A nanobody against a nuclear transport factor 2 family protein

Our target was a nuclear transport factor 2 family protein from an unclassified Massilia bacterium.

Target sequence: MPNHVPAEIADAEARLHEAMLASDLTVLDELIDHGLIFTNHLGQVFGKHDDLDTHRSGLLRLARMDPSEMRVVVDGDCAIVSVRVAVAGQFGRSPFSADLRYSRVWRRAPDGAWRLVAAHASEIRAPAP

Starting nanobody sequence: QVQLVETGGGLVQPGGSLKLSCAASGSISNFLSMGWYRQAPGKQRELVATMLINGTIYSEDSVKGRFTISRDNAKNTVYLQMNSLKPEDTAVYYCNAVGRDENFDEYWGQGTQVTVSS

The predicted pose of the binder on its target:
């Protein structure tokens, strides 16, 4: 597996993180494919509107997203991303932080734009003290 | 009209474990988030852990690795497994849920006391 992160994918990831930080519904709507598939750890399937509702509600307000350990595999019009993201912000009025692993699948549309077609976030847990 | 009912609180020694349960009933069958807050005497209510509908979990740093949140969406139930309990975890624990109605209404349970004392 190459360690190189293609510039187009790095840019898509950066745009996504910037939009999440700003809760920018217009940019999120542009970046997320209409057919987005999330499968949560309970085996339930959710879509684009679930993610948009989270940002629209104001429940999650992110202040910081620090990516690391990004790995990308590109095959034609498909890019598979694994990235570790340290996040901080507020949930409701409560501060939080999380160390998350995102798995994302991007697809290049006929217009040349990369759109997010699948995503999952898992928490990276420290061992119990 | 939504009701959240917590169970599972109690008195436990340091190092012990408890499992909290919160079942939602009423007119809303799908929640944007379900989770747990706690309030110790003289302190502000703080987030313990919450799970969004897409499975993303947010939790307070002091409970990471010790507390595990899970949901059974078919039963509209959220759980909090609390391990390695410390006296600092003593608080009233409140179930919280956010609905997917037009206003994203927030619902709270009555709270259940967790006391960690030798």
């Amino acid at each position: 597996m190459p360690n190189h992160v293609p510039a187009e994918i790095a840019d898509a990831e950066a745009r996504l993180h910037e939009a999440m930080l700003a809760s920018d519904l217009t940019v999120l709507d542009e970046l997320i494919d209409h057919g987005l598939i999330f499968t949560n750890h309970l085996g339930q399937v959710f879509g684009k509107h679930d993610d948009l509702d989270t940002h629209r509600s104001g429940l999650l307000r992110l202040a910081r997203m620090d990516p690391s350990e990004m790995r990308v595999v590109v095959d034609g019009d498909c890019a598979i991303v694994s990235v570790r993201v340290a996040v901080a912000g507020q949930f409701g009025r409560s501060p939080f932080s999380a160390d998350l692993r995102y798995s994302r699948v991007w697809r290049r549309a006929p217009d040349g734009a990369w759109r997010l077609v699948a995503a999952h976030a898992s928490e990276i847990r420290a061992p119990a003290p | 009209q939504v009701q959240l009912v917590e169970t599972g609180g109690g008195l436990v020694q340091p190092g012990g474990s408890l499992k909290l349960s919160c079942a939602a009933s009423g007119s809303i069958s799908n929640f944007l988030s379900m989770g747990w807050y706690r309030q110790a005497p003289g302190k502000q209510r703080e987030l313990v852990a919450t799970m969004l509908i897409n499975g993303t979990i947010y939790s307070e740093d002091s409970v990471k690795g010790r507390f595990t949140i899970s949901r059974d969406n078919a039963k509209n139930t959220v759980y909090l497994q609390m391990n390695s309990l410390k006296p600092e975890d003593t608080a009233v624990y409140y179930c919280n849920a956010v609905g997917r109605d037009e206003n994203f209404d927030e619902y709270w349970g009555q709270g259940t006391q967790v006391t960690v004392s030798s």

The site combined two kinds of surface. A target helix presented the acidic D50, D51 and D53 alongside T54 and S57, while the target's L59, L60, F91 and F96 formed a hydrophobic patch. The nanobody approached with all three CDR loops and part of its framework. Numbering here runs sequentially along each chain, without an antibody scheme. Every structure, and every gain, loss or tie, was estimated by computation rather than measured. Each trial mutated the best design so far, which we will call the template.

The first trial, I53V+Y58L in CDR2, was predicted to bind more tightly and became the template. Isoleucine had touched the target's F46 and D50, with a backbone hydrogen bond to N40; valine kept only D50. Leucine at 58 gave up the target's L60 but stayed against F91 and F96, so an aromatic ring was apparently unnecessary there. Among other shifts, the binder's S33 reached the target's F91, and its N54 settled against the target's D50 and D51. Smaller side chains may have let the loop reseat, although neither mutation can be credited alone.

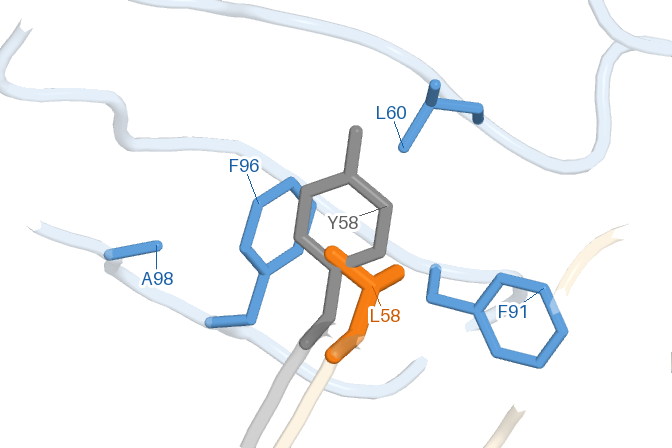
Y58L is shown with target L60, F91, F96 and A98, with the old side chain gray, the new one orange and target residues blue. The close-ups each come from a single predicted structure, whose polar contacts are dashed; the text counts only contacts that most of the models share.

Next came N54R, which was predicted to bind far worse. The asparagine had nestled against the target's D50, D51 and T54, hydrogen bonding to D51. With arginine, the nanobody could not be placed reliably. A positive charge might seem suited to those acids, but the long side chain probably lacked room.

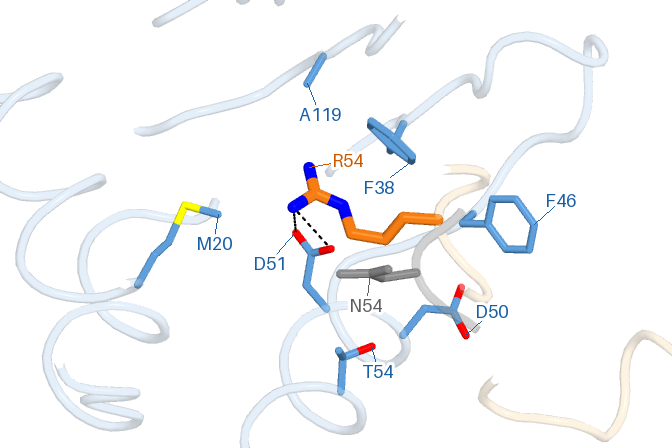
N54R is shown with target residues including D50, D51 and T54.

In the third trial, L52F+R100D came out far behind in the prediction. The binder's L52 had rested on the target's F91, while R100 in CDR3 had formed salt bridges with the target's D50 and D53. No convincing complex emerged. An aspartate facing two others would plausibly be repelled, though the bulkier phenylalanine could also have contributed.

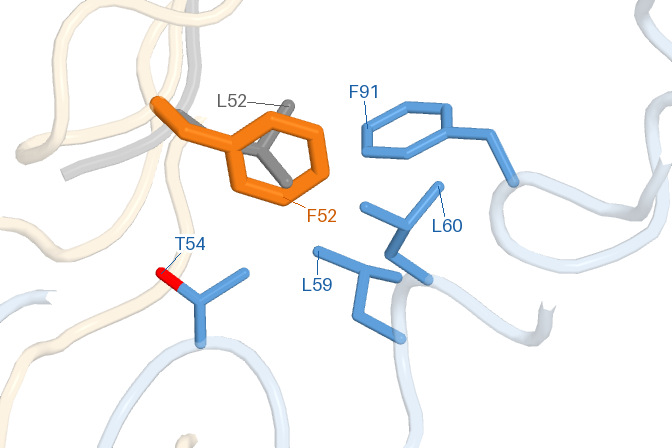
L52F is shown with target T54, L59, L60 and F91.

L32G, in CDR1, left predicted binding about the same, and the template stayed. Glycine lost leucine's contact with the target's D53, but the binder's V53 and N54 made new contacts along the same helix, which may have compensated.

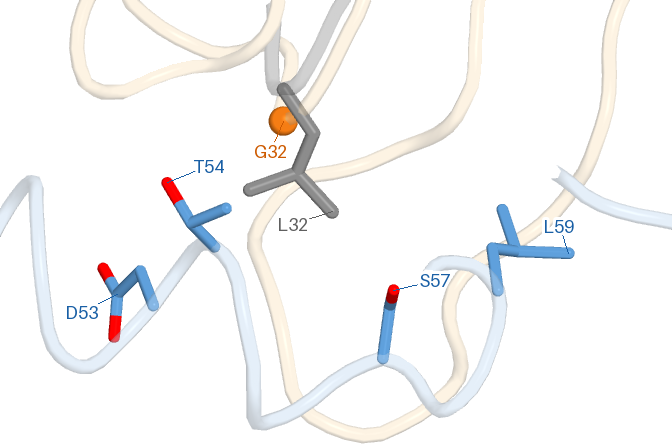
L32G is shown with target D53, T54, S57 and L59.

The CDR2 pair T50V+V53D was expected to hurt badly. The binder's T50 had lain against the target's F91, and its V53 against the target's D50; afterwards there was no dependable binding arrangement to inspect. Putting a negative charge beside the acidic helix was a likely cause, but the two mutations were never separated.

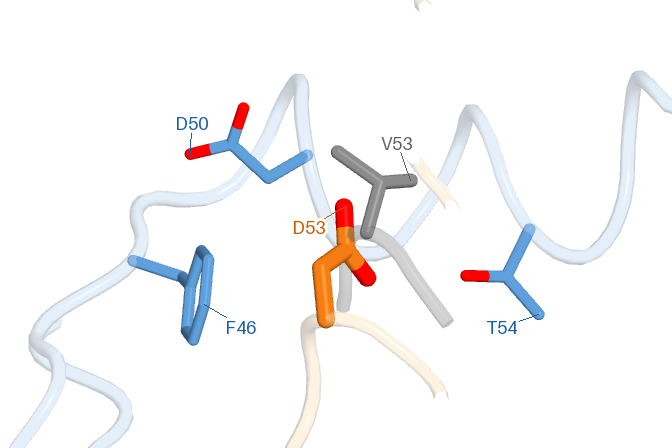
V53D is shown with target F46, D50 and T54.

With V98G in CDR3, the prediction was essentially unchanged, and valine was retained. Removing the side chain cost its contact with the target's L59, and the binder's K64 lost a hydrogen bond to the target's S97. These losses did not explain the tie.

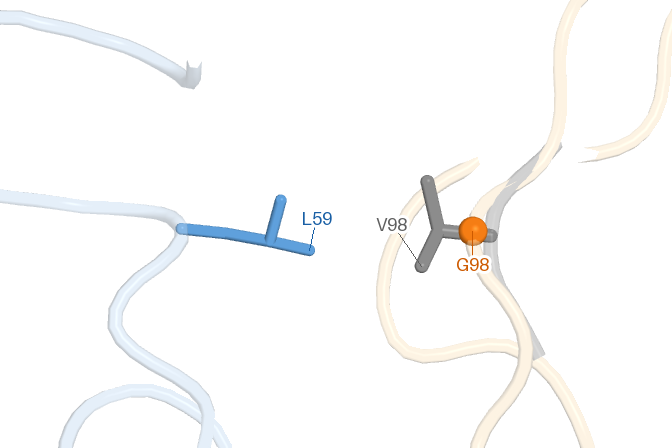
V98G is shown with target L59.

The seventh trial, L32I, was predicted to bind better and was carried forward. Where leucine had touched only the target's D53, isoleucine also reached S57 and L59, and the binder's N54 gained a backbone hydrogen bond to the target's T54. The two side chains are the same size, so branching nearer the backbone presumably fitted this surface better.

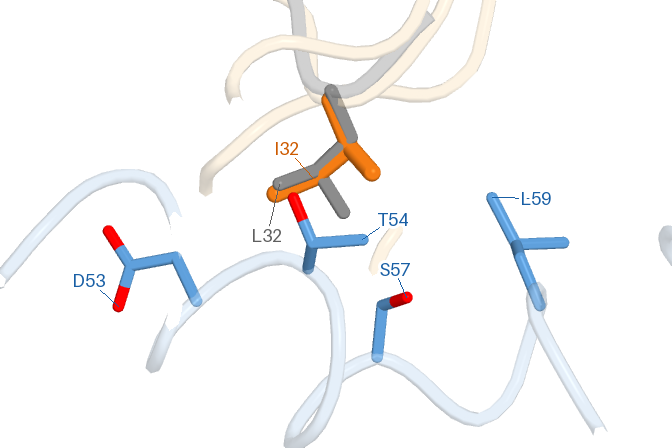
L32I is shown with target D53, T54, S57 and L59.

N54Q was predicted to bind more weakly than this new template. Glutamine still touched the target's D50, D51 and T54, but the hydrogen bonds to D51 and T54 disappeared. One extra methylene seemed enough to spoil the geometry, even with the same amide chemistry.

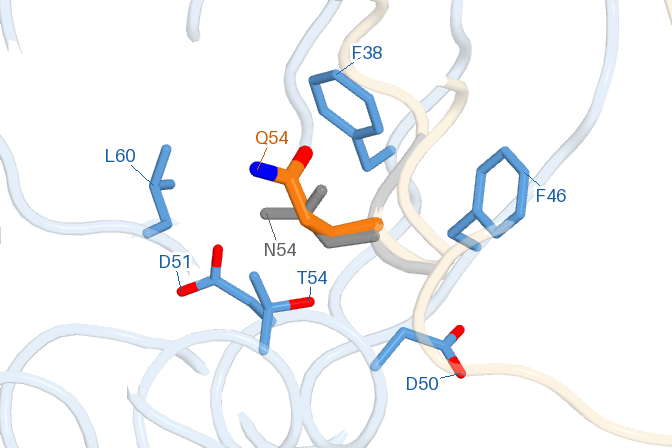
N54Q is shown with target residues including D50, D51 and T54.

F104Y, in CDR3, came out ahead in the prediction and joined the template. Phenylalanine had contacted the target's R56 and S57, whereas tyrosine kept only S57, and the binder's K64 lost its salt bridge to the target's E123. The contacts offered no explanation for the gain.

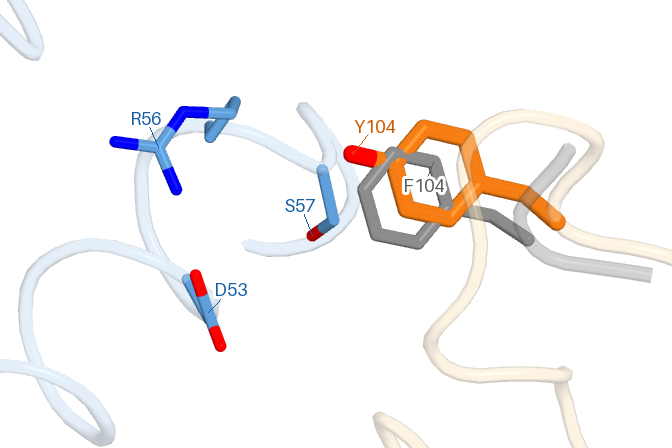
F104Y is shown with target D53, R56 and S57.

For the tenth trial, N54Y, the prediction was much weaker binding. Tyrosine still hydrogen bonded to the target's D51 and reached M20, but let go of D50 and T54. Its binder neighbours G55, I57 and L58 lost contacts with the target's N40, H41 and F96, respectively. The large ring appeared to displace a whole stretch of CDR2.

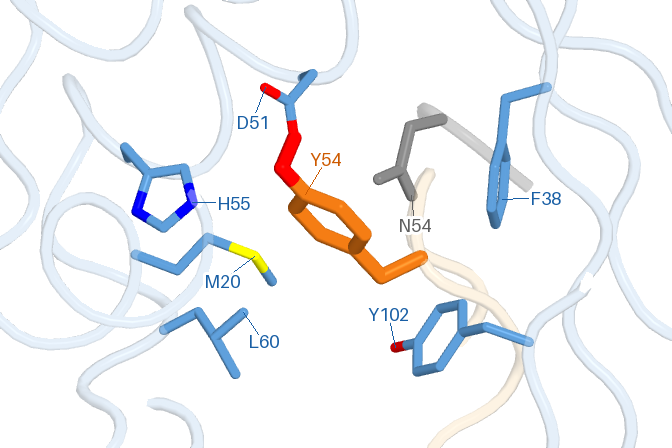
N54Y is shown, with the old binder laid onto the new pose, near target residues including M20, F38 and D51.

I57T, also in CDR2, came out level in the prediction and was not kept. Isoleucine had leaned on the target's loop residues H41 and L42. Threonine lost L42 but added a hydrogen bond to H41, perhaps an even trade of hydrophobic contact for a polar one.

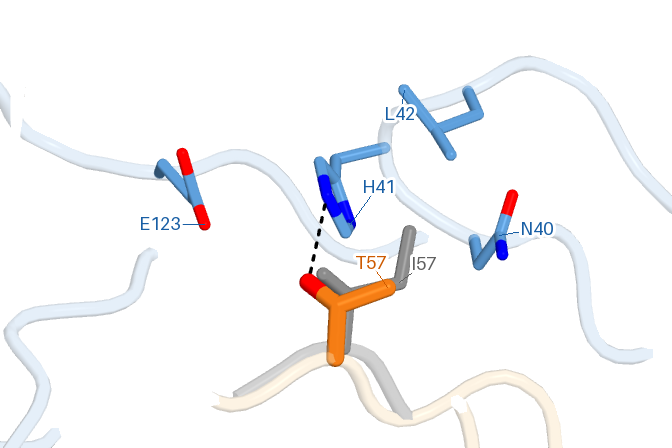
I57T is shown with target N40, H41, L42 and E123.

Then I32L+T56F was predicted to bind worse. The binder's T56 had had no consistent partner, and phenylalanine there reached the target's L60. However, restoring leucine at 32 gave up the target's S57, and the binder's L52 and N54 each lost some contact with the helix. Undoing the earlier gain at 32 probably contributed, leaving the effect of phenylalanine itself uncertain.

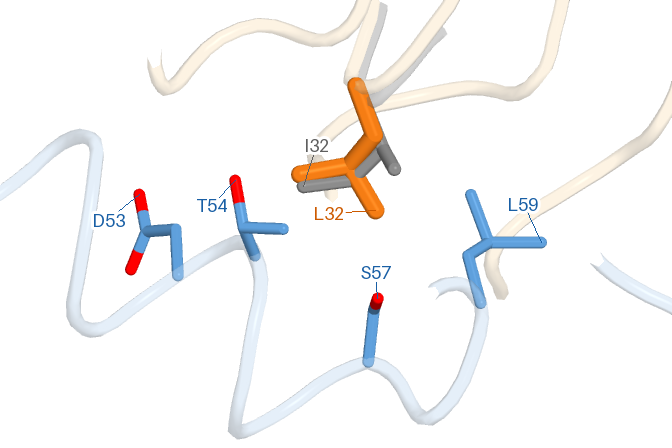
I32L is shown with target D53, T54, S57 and L59.

The thirteenth trial, T56M+V98I, was expected to help, and both mutations entered the template. Methionine reached the target's L60 and F96, which threonine had not, while isoleucine at 98 kept the target's L59 and added F91. Fuller coverage of the hydrophobic patch may have outweighed contacts lost there by the binder's I32 and L47. The credit belonged to the pair.

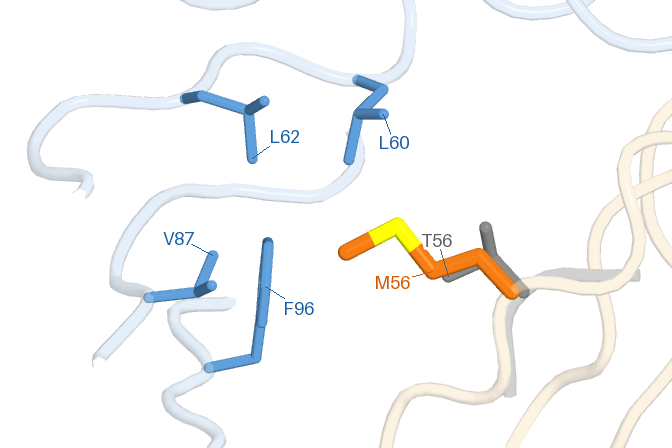
T56M is shown with target L60, L62, V87 and F96.

Y104Q made little difference to predicted binding, so tyrosine stayed. Glutamine preserved the contact with the target's S57 and hydrogen bonded to its backbone, while the binder's I98 slipped off the target's F91. Position 104 did not seem to require a ring.

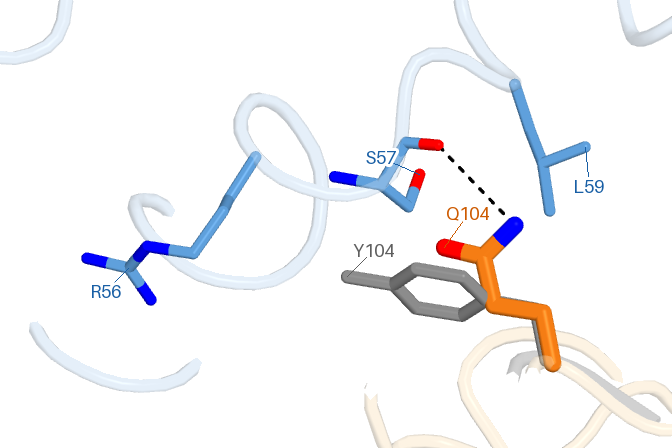
Y104Q is shown with target R56, S57 and L59.

S33T, in CDR1, fell behind in the prediction. Both serine and threonine touched the target's F91, but the binder's I98 lost its contact with that ring. The added methyl may have crowded the area, although the same loss had accompanied a tie in the previous trial, so it was not a full explanation.

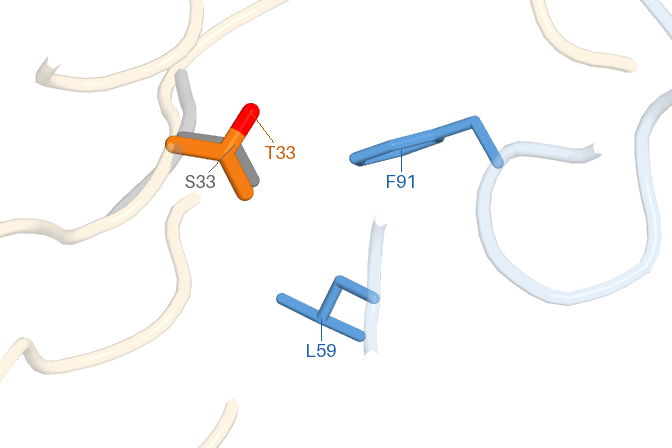
S33T is shown with target L59 and F91.

The best design was therefore that of the thirteenth trial, carrying L32I+I53V+T56M+Y58L+V98I+F104Y. It was predicted to bind far better than the starting nanobody, with a confidently modelled interface.

Final sequence: QVQLVETGGGLVQPGGSLKLSCAASGSISNFISMGWYRQAPGKQRELVATMLVNGMILSEDSVKGRFTISRDNAKNTVYLQMNSLKPEDTAVYYCNAIGRDENYDEYWGQGTQVTVSS

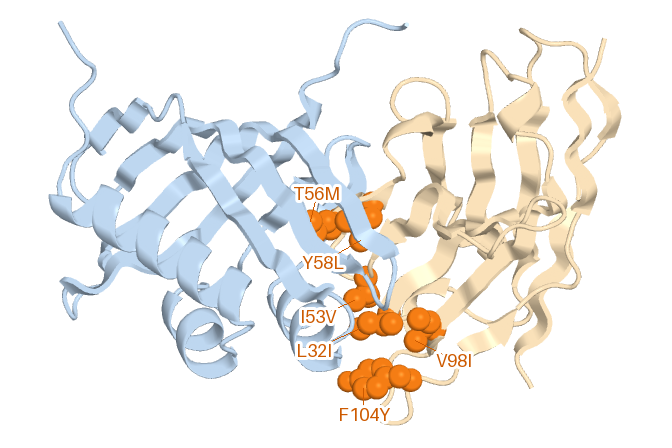
The final complex is shown with the target pale blue, the binder pale orange and side chains that differ from the start as orange spheres.

So what did this target want? Along its acidic helix, the predictions favored a compact asparagine at binder position 54, hydrogen bonding to the target's D51 and T54, and an isoleucine at binder position 32. The leading designs also held a small hydrophobic V53 and a positive R100 facing the target's acids. Over the hydrophobic patch, the predictions favored designs with nonpolar, nonaromatic side chains at the binder's L52, M56, L58 and I98, with a small serine at 33. Binder position 104 accepted tyrosine or glutamine, and 57 accepted isoleucine or threonine.

The clearest thing to avoid was a larger residue at binder position 54, where arginine, glutamine and tyrosine were all predicted to hurt. Acidic residues at 53 or 100 also looked unfavorable, though each was tried only in a pair. Overall, the predictions favored preserving the polar fit against the helix while filling out the hydrophobic contacts beside it.